A phenylalanine on a strand of the target lies at the heart of this site, with lysines, an arginine and tyrosines around it. The target is a DUF35 domain-containing protein from Bacillaceae, and the binder is a nanobody. All structures here are models, so every effect on binding is a prediction.

Target: MDIRKLLKSILQQYGHDVVYVEKDRRFRCSCYSERSGESADPNCPKCFGTSFYVTFRKVKVRRVISSVPETLIGVNKLTEEGNVTLKAYVYYMEYDAYPKEGDLILEVDWKNGIPVNIKEKLFISVVEPKLGDQGRVEFYQVYCRYTPKGANDDDALSTH

Starting nanobody: QVQLQESGGGLVEAGGSLRLSCLGSGLNSNYGGMGWFRQAPGKEREFVASIDWLVGVTNYADSVKGRFTISRDNAKNTVYLQMSSLKPEDTAVYYCAGRVGRLRYVWGQGTQVTVSS

This is the structural model for those sequences.
């Protein structure tokens, strides 16, 4: 059984498209403070809070929500804020999707193949390549955490 | 067999306007990124503007902000660069670039823009 072909078939039947936000760590976003090391603008619609130049691509995925924390050292805490939750979102991606830690996944509504609304913004914490017998990547399990949507994130979608 | 074709360059007086076009064929709809770069004589090629046609985010070099506007027409597979308030320093060969894979880009042949003082 060719695992790459099996996953492709599963994603075609049961998967969905997301917008993958890929950081380019060579270049800072224009919203970045020149003070270096300061937080990016979490509401910036150009970089979605990453502080780097980003590019976008459509990726077919399958998502599950897991009770296992995205890190083994993470502790589920209900803080004074009451809003912090350690949900493990697991995405399955094909071997040629090349996910990277620190990138984002946008769950979006689609209209005519175009993203029209951002439902969720997810931060990629851990990328776990699943290897075959000879060390070939067969697919990826991508562990994500929820990231609050920035107030201006939907503004990025308005220039279609 | 992705191809990019620029048009719209020419000679214009300072303070004038030009609109560059970049027609793309064979582009992959899963990747959305096109942009303009320019190269003046004796200088390295520099970024001018970019637009993502999947999401729509635009970026501009500081030297052109407020004067240049990038836009797209997805039905025509065309990206435009509207250049206004042109300066002699904007004189360069303007190149269109398009993303065709995760790490793969293609370039157009370039179109000359000359701004006389």
């Amino acid at each position: 059984m060719d695992i790459r072909k099996l996953l492709k078939s599963i994603l075609q039947q049961y998967g969905h498209d997301v917008v993958y936000v890929e950081k380019d760590r060579r270049f800072r976003c224009s919203c970045y403070s020149e003070r270096s090391g300061e937080s990016a603008d979490p509401n910036c619609p150009k970089c979605f809070g990453t502080s780097f130049y980003v590019t976008f691509r459509k990726v077919k995925v399958r998502r599950v929500i897991s009770s296992v924390p995205e890190t083994l050292i993470g502790v589920n805490k209900l803080t004074e804020e009451g809003n912090v939750t350690l949900k493990a979102y697991v995405y399955y991606m094909e071997y040629d999707a090349y996910p990277k830690e620190g990138d984002l996944i946008l769950e979006v509504d689609w209209k005519n193949g175009i993203p029209v609304n951002i439902k969720e913004k997810l931060f990629i914490s851990v990328v776990e390549p699943k290897l075959g017998d000879q060390g070939r990547v067969e697919f990826y399990q991508v562990y994500c955490r929820y990231t609050p949507k920035g107030a201006n994130d939907d503004d990025a979608l308005s220039t279609h | 067999q992705v191809q990019l074709q620029e048009s719209g360059g020419g000679l214009v007086e300072a303070g004038g306007s030009l609109r560059l076009s970049c027609l793309g064929s064979g582009l992959n709809s899963n990747y959305g990124g096109m942009g303009w770069f320019r190269q003046a004589p004796g200088k390295e090629r520099e970024f001018v503007a970019s637009i993502d046609w999947l999401v729509g985010v635009t970026n501009y070099a500081d030297s052109v902000k407020g004067r240049f506007t990038i836009s797209r027409d997805n039905a025509k597979n065309t990206v435009y660069l509207q250049m206004s308030s042109l300066k002699p320093e904007d004189t360069a060969v303007y190149y269109c670039a398009g993303r065709v894979g995760r790490l793969r880009y293609v370039w157009g042949q370039g179109t000359q823009v000359t701004v006389s003082s």

Numbering runs sequentially along each chain, without an antibody scheme. The binder's CDR2 covers that phenylalanine, target F56, while CDR1 meets target R57 and K58, and CDR3 reaches target E22 and Y98. Each mutant is built on the current lead and compared with it. Residues belong to the binder unless marked as the target's.

## A glycine and an arginine

Problem: G56 grazes target A156, T159 and H160. R102 forms a salt bridge with target E22 and packs against target Y98, near the like charge of target K100. What do G56D and R102V do?

Solution: The mutant ranks far worse and has no reliable pose, so neither mutation can be singled out.

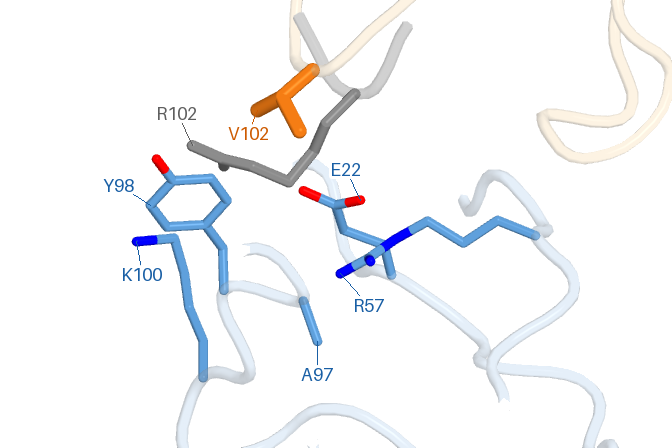
R102V overlaid on the earlier pose near target E22 and Y98, with the old side chain gray, the new orange and target residues blue. Throughout, dashed lines are the polar contacts of just the one model drawn; the description keeps to bonds found in a majority of the models.

## Branching in CDR2

Problem: D52 and V55 both rest on target F56, and V55 also touches target A156, L157 and H160. Do D52V and V55I suit this patch?

Solution: Predicted binding is far weaker, with no dependable pose. Greater hydrophobicity alone seems insufficient here.

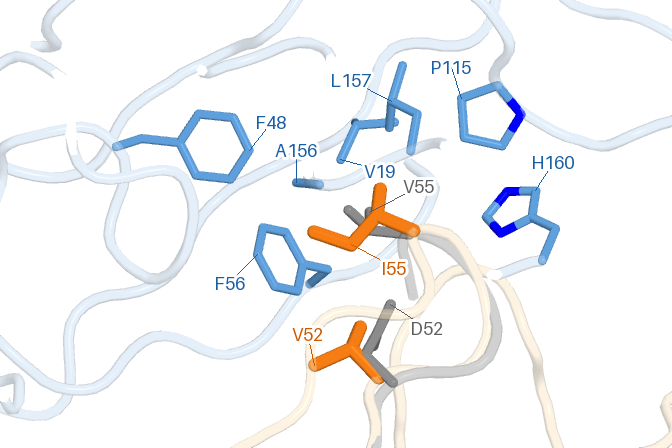
D52V and V55I overlaid on the earlier pose, near target F56 and L157.

## Moving a charge

Problem: R102 pairs with target E22, while L103 has no steady contact. What if R102V and L103R shift the arginine one place along?

Solution: This mutant ranks better and becomes the current lead. V102 packs against target R57 and Y98, R103 also meets that tyrosine, and G32 and D52 gain hydrogen bonds to the backbone of target F56. New packing and less repulsion from target K100 may outweigh the lost salt bridge.

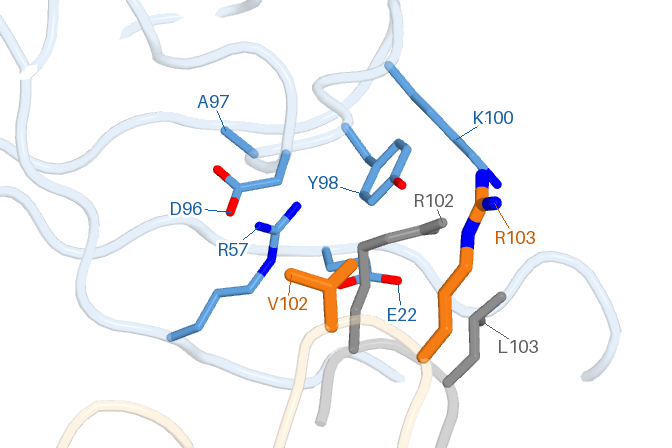
R102V and L103R beside target R57 and Y98.

## Reversing a charge

Problem: T58 hydrogen-bonds to target K46. R99 forms a salt bridge with target E22 and a hydrogen bond with target T55, close to target R57. How do T58S and R99E fare?

Solution: They rank far worse, and the model cannot place the binder confidently. Losing the salt bridge and facing one acid with another is a plausible cause.

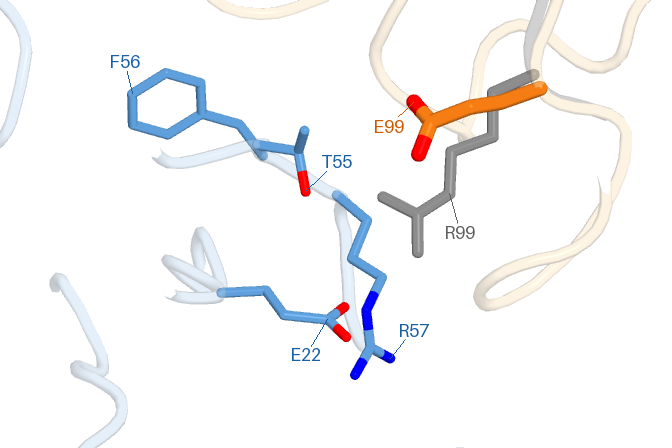
R99E near target E22, T55 and R57.

## Trading polarity

Problem: V57 lies against target K46 and F56, and R99 engages target E22 and T55. What follows from V57T with R99F?

Solution: The mutant is predicted to bind far more weakly and lacks a convincing pose. Phenylalanine cannot replace arginine's polar bonds, though threonine may also weaken the packing.

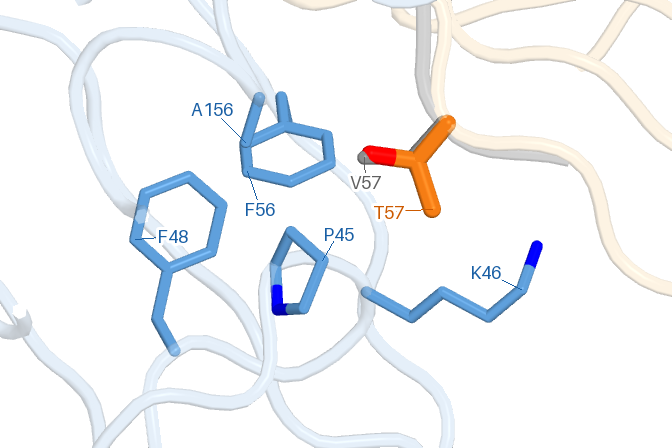
V57T overlaid on the earlier pose, near target K46 and F56.

## Two small residues

Problem: Neither G33 nor S50 touches the target steadily. What happens when G33T and S50H enlarge them?

Solution: The pair ranks better and joins the current lead. T33 packs against target T55, and H50 brushes target V54 and T55. G32 loses its backbone hydrogen bond, while V55 regains a contact with target A156. The larger side chains probably fill spare room along the strand.

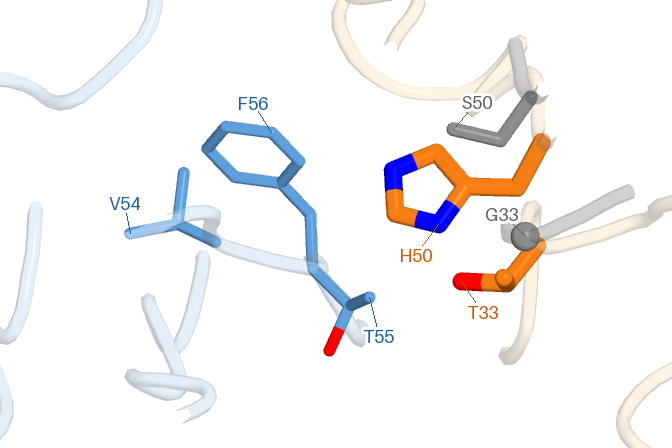
G33T and S50H beside target V54 and T55.

## A tyrosine and a valine

Problem: Y31 leans on target R57, and V55 sits among target F56, A156 and L157. Does the interface accept Y31D and V55L?

Solution: Binding is predicted to be far weaker, and no trustworthy pose emerges. Aspartate might complement the arginine's charge, but it gives up the ring's broad surface, and leucine may share the blame.

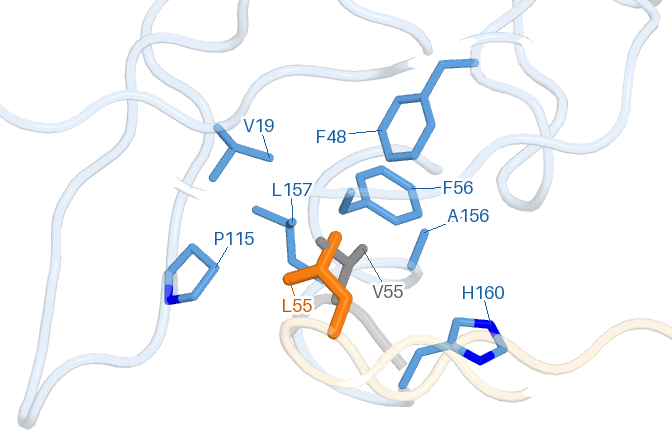
V55L near target F48, F56 and L157.

## An acid near lysine

Problem: T33 touches target T55, and V57 touches target K46 and F56. What do T33S and V57E bring?

Solution: They rank far worse, leaving the pose uncertain. Any attraction to the lysine may be outweighed by placing a charge against the phenylalanine and trimming a methyl group from position 33.

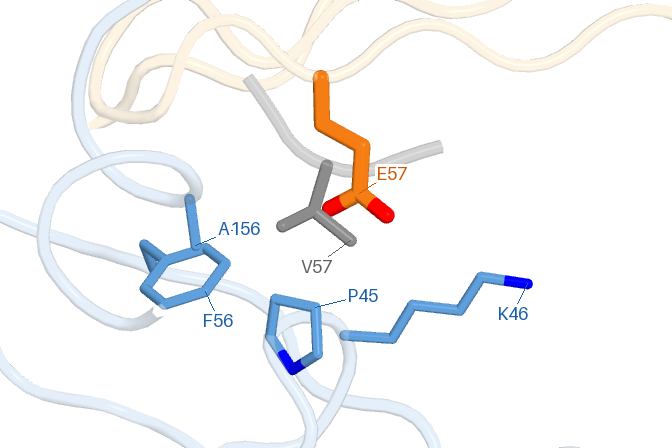
V57E near target K46 and F56.

## Methionine and histidine

Problem: L54 packs against target F56, R57 and P115 and makes a backbone hydrogen bond with target H160. N59 touches target Y53. How do L54M and N59H compare?

Solution: This mutant ranks worse. M54 picks up target K58 but lets go of target F56 and H160. H59 adds target K46, while T58 loses its backbone hydrogen bond to that lysine. The lost contacts seem to matter more than the new ones.

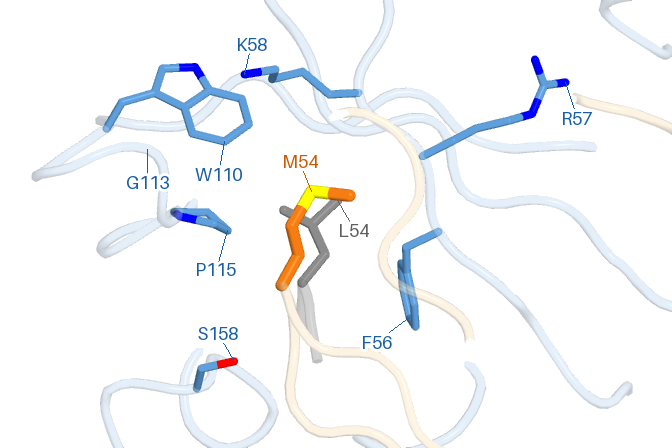
L54M among target F56, R57, K58 and P115.

## Two new charges

Problem: N30 pairs backbone to backbone with target K58, and V55 occupies the nonpolar patch by target F56 and L157. What comes of N30E and V55R?

Solution: The mutant is predicted to bind far more weakly. E30 keeps the old contacts, but R55 turns to the backbone of target K46 and V54. The pose shifts, pulling Y31 and L54 off target R57. Arginine probably fits the nonpolar patch poorly.

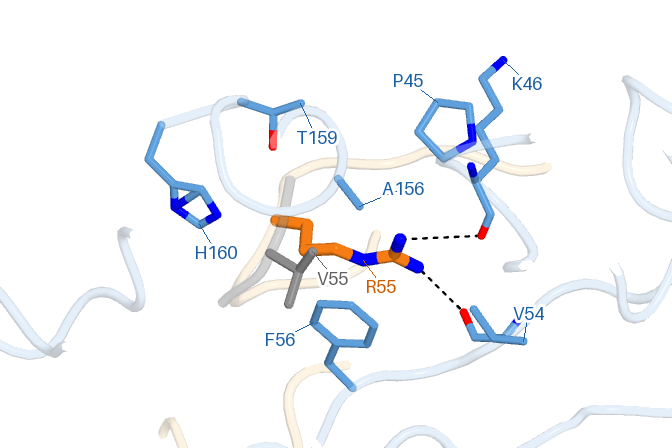
V55R near target K46, V54 and F56.

## One larger, one smaller

Problem: N30 meets target K58, while D52 packs against target F56 and hydrogen-bonds to its backbone. What is the net effect of N30Y and D52G?

Solution: The pair ranks worse. Y30 preserves the contacts with target K58, as expected where the backbone does the bonding. G52 makes no steady contact, which likely loosens the hold on the strand.

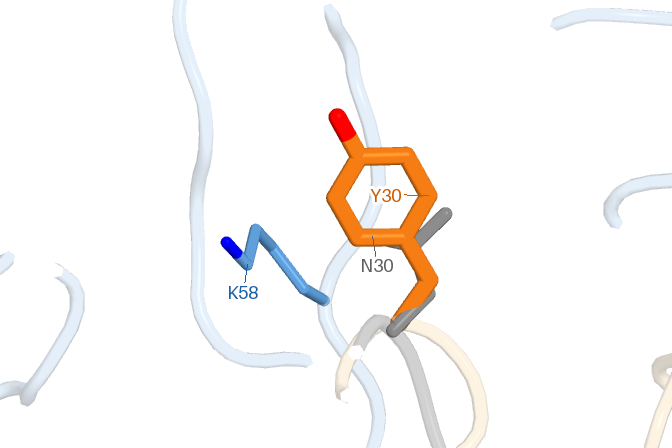
N30Y beside target K58.

## An isomer and a ring

Problem: L54 contacts target F56, R57, P115 and H160, and R103 rests on target Y98. Can L54I and R103F stand in for them?

Solution: The result ranks far worse. F103 still meets the tyrosine, but I54 leaves target F56, V102 leaves target R57, and Y60 loses its backbone hydrogen bond to target Y53. H50 gains contacts with target Y53, so these scattered changes do not fully explain the size of the drop.

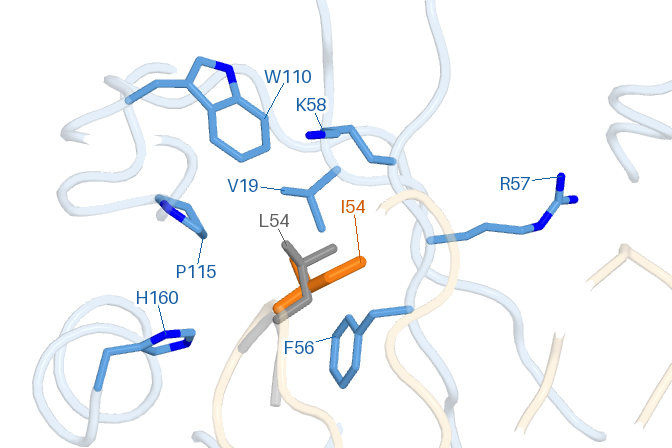
L54I among target F56, R57 and P115.

## Two alanines

Problem: D52 holds target F56, and V102 packs against target R57, A97 and Y98. What do D52A and V102A do?

Solution: Predicted binding becomes far weaker, with no reliable pose. Alanine cannot make the side-chain hydrogen bond at 52 and offers less surface at 102, so both may contribute.

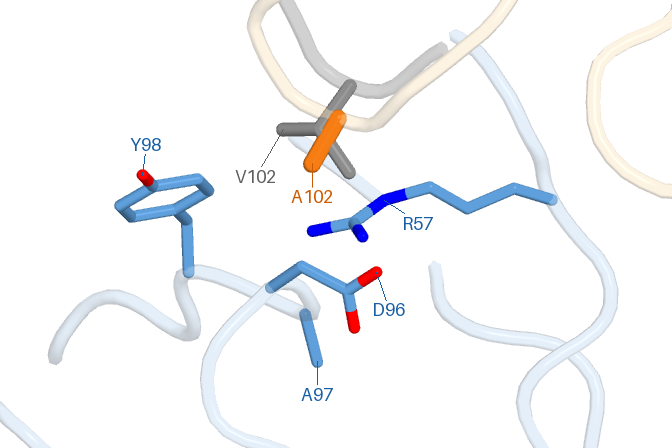
V102A near target R57, A97 and Y98.

## Tyrosine and proline

Problem: V57 touches target K46 and F56, and R99 bonds to target E22 and T55. How does the binder respond to V57Y and R99P?

Solution: It ranks far worse and finds no confident placement. Every replacement at 99 removes the salt bridge, suggesting that it matters, although each comes with a second mutation.

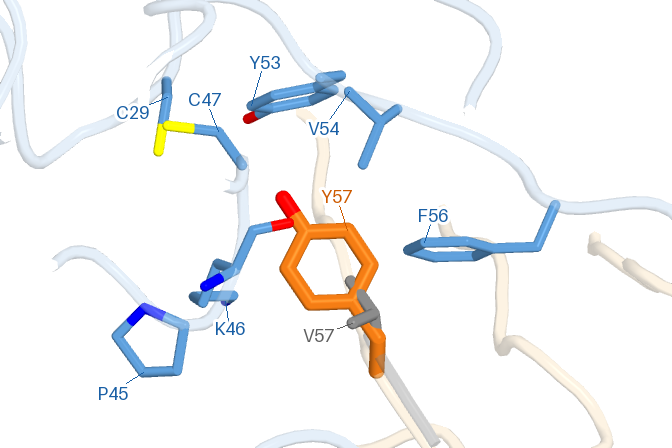
V57Y overlaid on the earlier pose, near target K46, Y53 and F56.

## Either side of V55

Problem: L54 packs against target F56, R57 and P115, while G56 makes backbone hydrogen bonds with target T159 and H160. What about L54D with G56A?

Solution: This mutant is predicted to bind far more weakly, and its pose is unresolved. A short, charged side chain probably cannot replace leucine's packing.

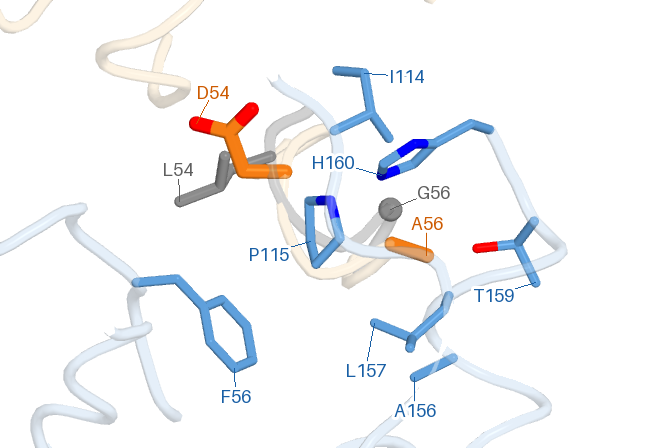
L54D and G56A overlaid on the earlier pose, near target F56, P115 and T159.

## Leucine and isoleucine

Problem: V55 contacts target F56, A156, L157 and H160, and R103 contacts target Y98. Where do V55L and R103I leave the design?

Solution: It ranks worse. L55 reaches further, adding target F48 and P115, but loses the backbone hydrogen bond with target H160, and L54 slips off that proline. I103 makes no steady contact. Leucine may crowd its neighbor, while isoleucine may be too short to reach the tyrosine.

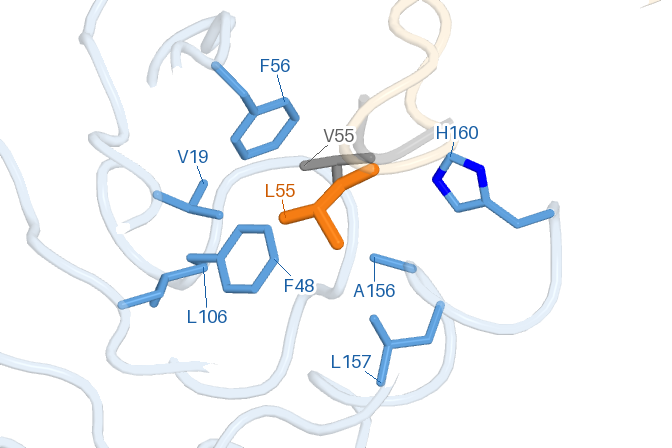
V55L among target F48, F56 and L157.

## Acids in CDR2

Problem: D52 engages target F56, and the backbone of G56 bonds to target T159 and H160. What do D52E and G56D change?

Solution: The mutant is predicted to bind more tightly and becomes the current lead. E52 keeps the hydrogen bond to the backbone of target F56 and adds packing against target T55. D56 hydrogen-bonds to target T159 and pairs backbones with target A156. Extra reach and polar bonds likely help. G56D also appears in the far worse first mutant, so its value may depend on its surroundings.

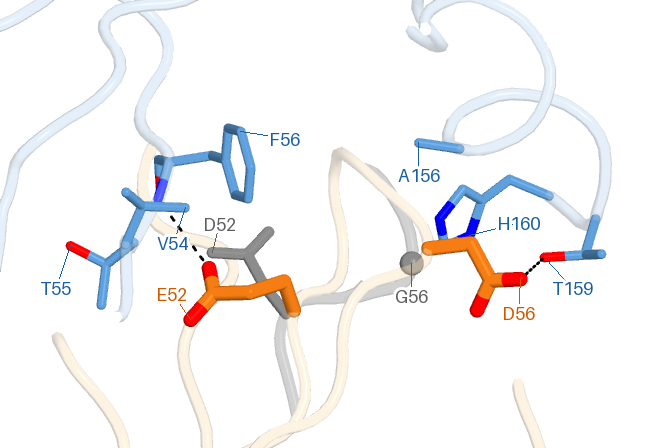
D52E and G56D near target T55, F56, A156 and T159.

## Shortening and rebranching

Problem: E52 spans target T55 and F56, and L54 now packs against target F56, R57 and K58. How do E52D and L54I fare?

Solution: They rank worse, so the current lead stands. D52 keeps the hydrogen bond but loses target T55. I54 gains target V19 and P115 while losing target K58. Both isoleucine mutants at 54 fall behind, hinting that leucine's shape fits better, though the shorter acid may also cost something.

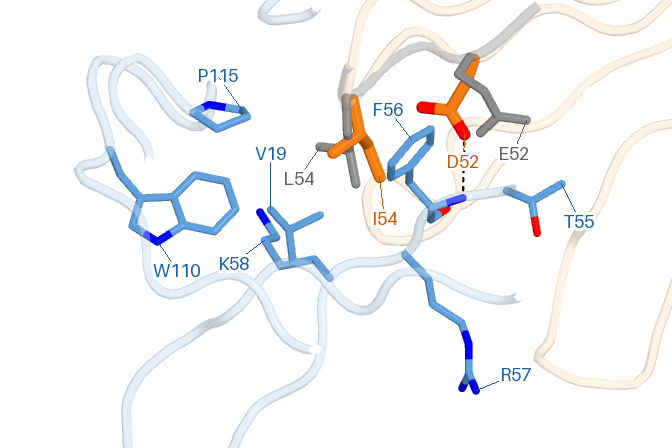
E52D and L54I near target T55, F56 and R57.

## What the target wants

The best design carries G33T, S50H, D52E, G56D, R102V and L103R. It ranks far better than the start, with a confidently predicted interface.

Final nanobody: QVQLQESGGGLVEAGGSLRLSCLGSGLNSNYGTMGWFRQAPGKEREFVAHIEWLVDVTNYADSVKGRFTISRDNAKNTVYLQMSSLKPEDTAVYYCAGRVGVRRYVWGQGTQVTVSS

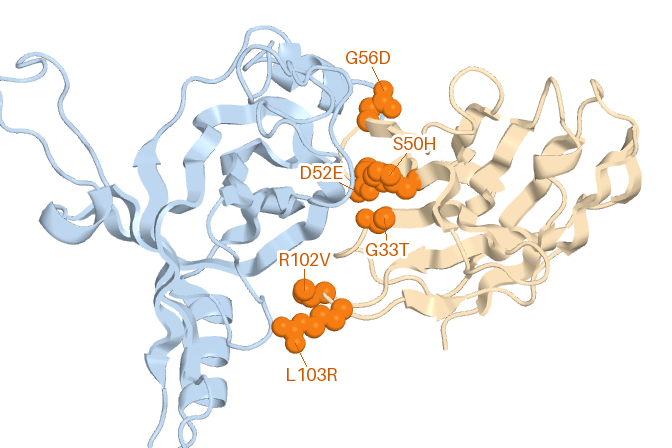
The final complex, with the target pale blue, the binder pale orange and the changed side chains as orange spheres.

Mutations come in pairs, so individual preferences remain inferences. The predictions favor a compact nonpolar cover for target F56, made of L54, V55 and V57. Around it they favor polar partners: E52 for the backbone of that phenylalanine, D56 for target T159, and R99 for target E22 and T55. At the edges, they favor Y31 against target R57, V102 and R103 against target Y98, and the added bulk of T33 and H50.

They disfavor charges at 54, 55 or 57, and even conservative swaps at those positions appear only in mutants that rank worse. The same goes for removing the acid at 52 or replacing the arginine at 99.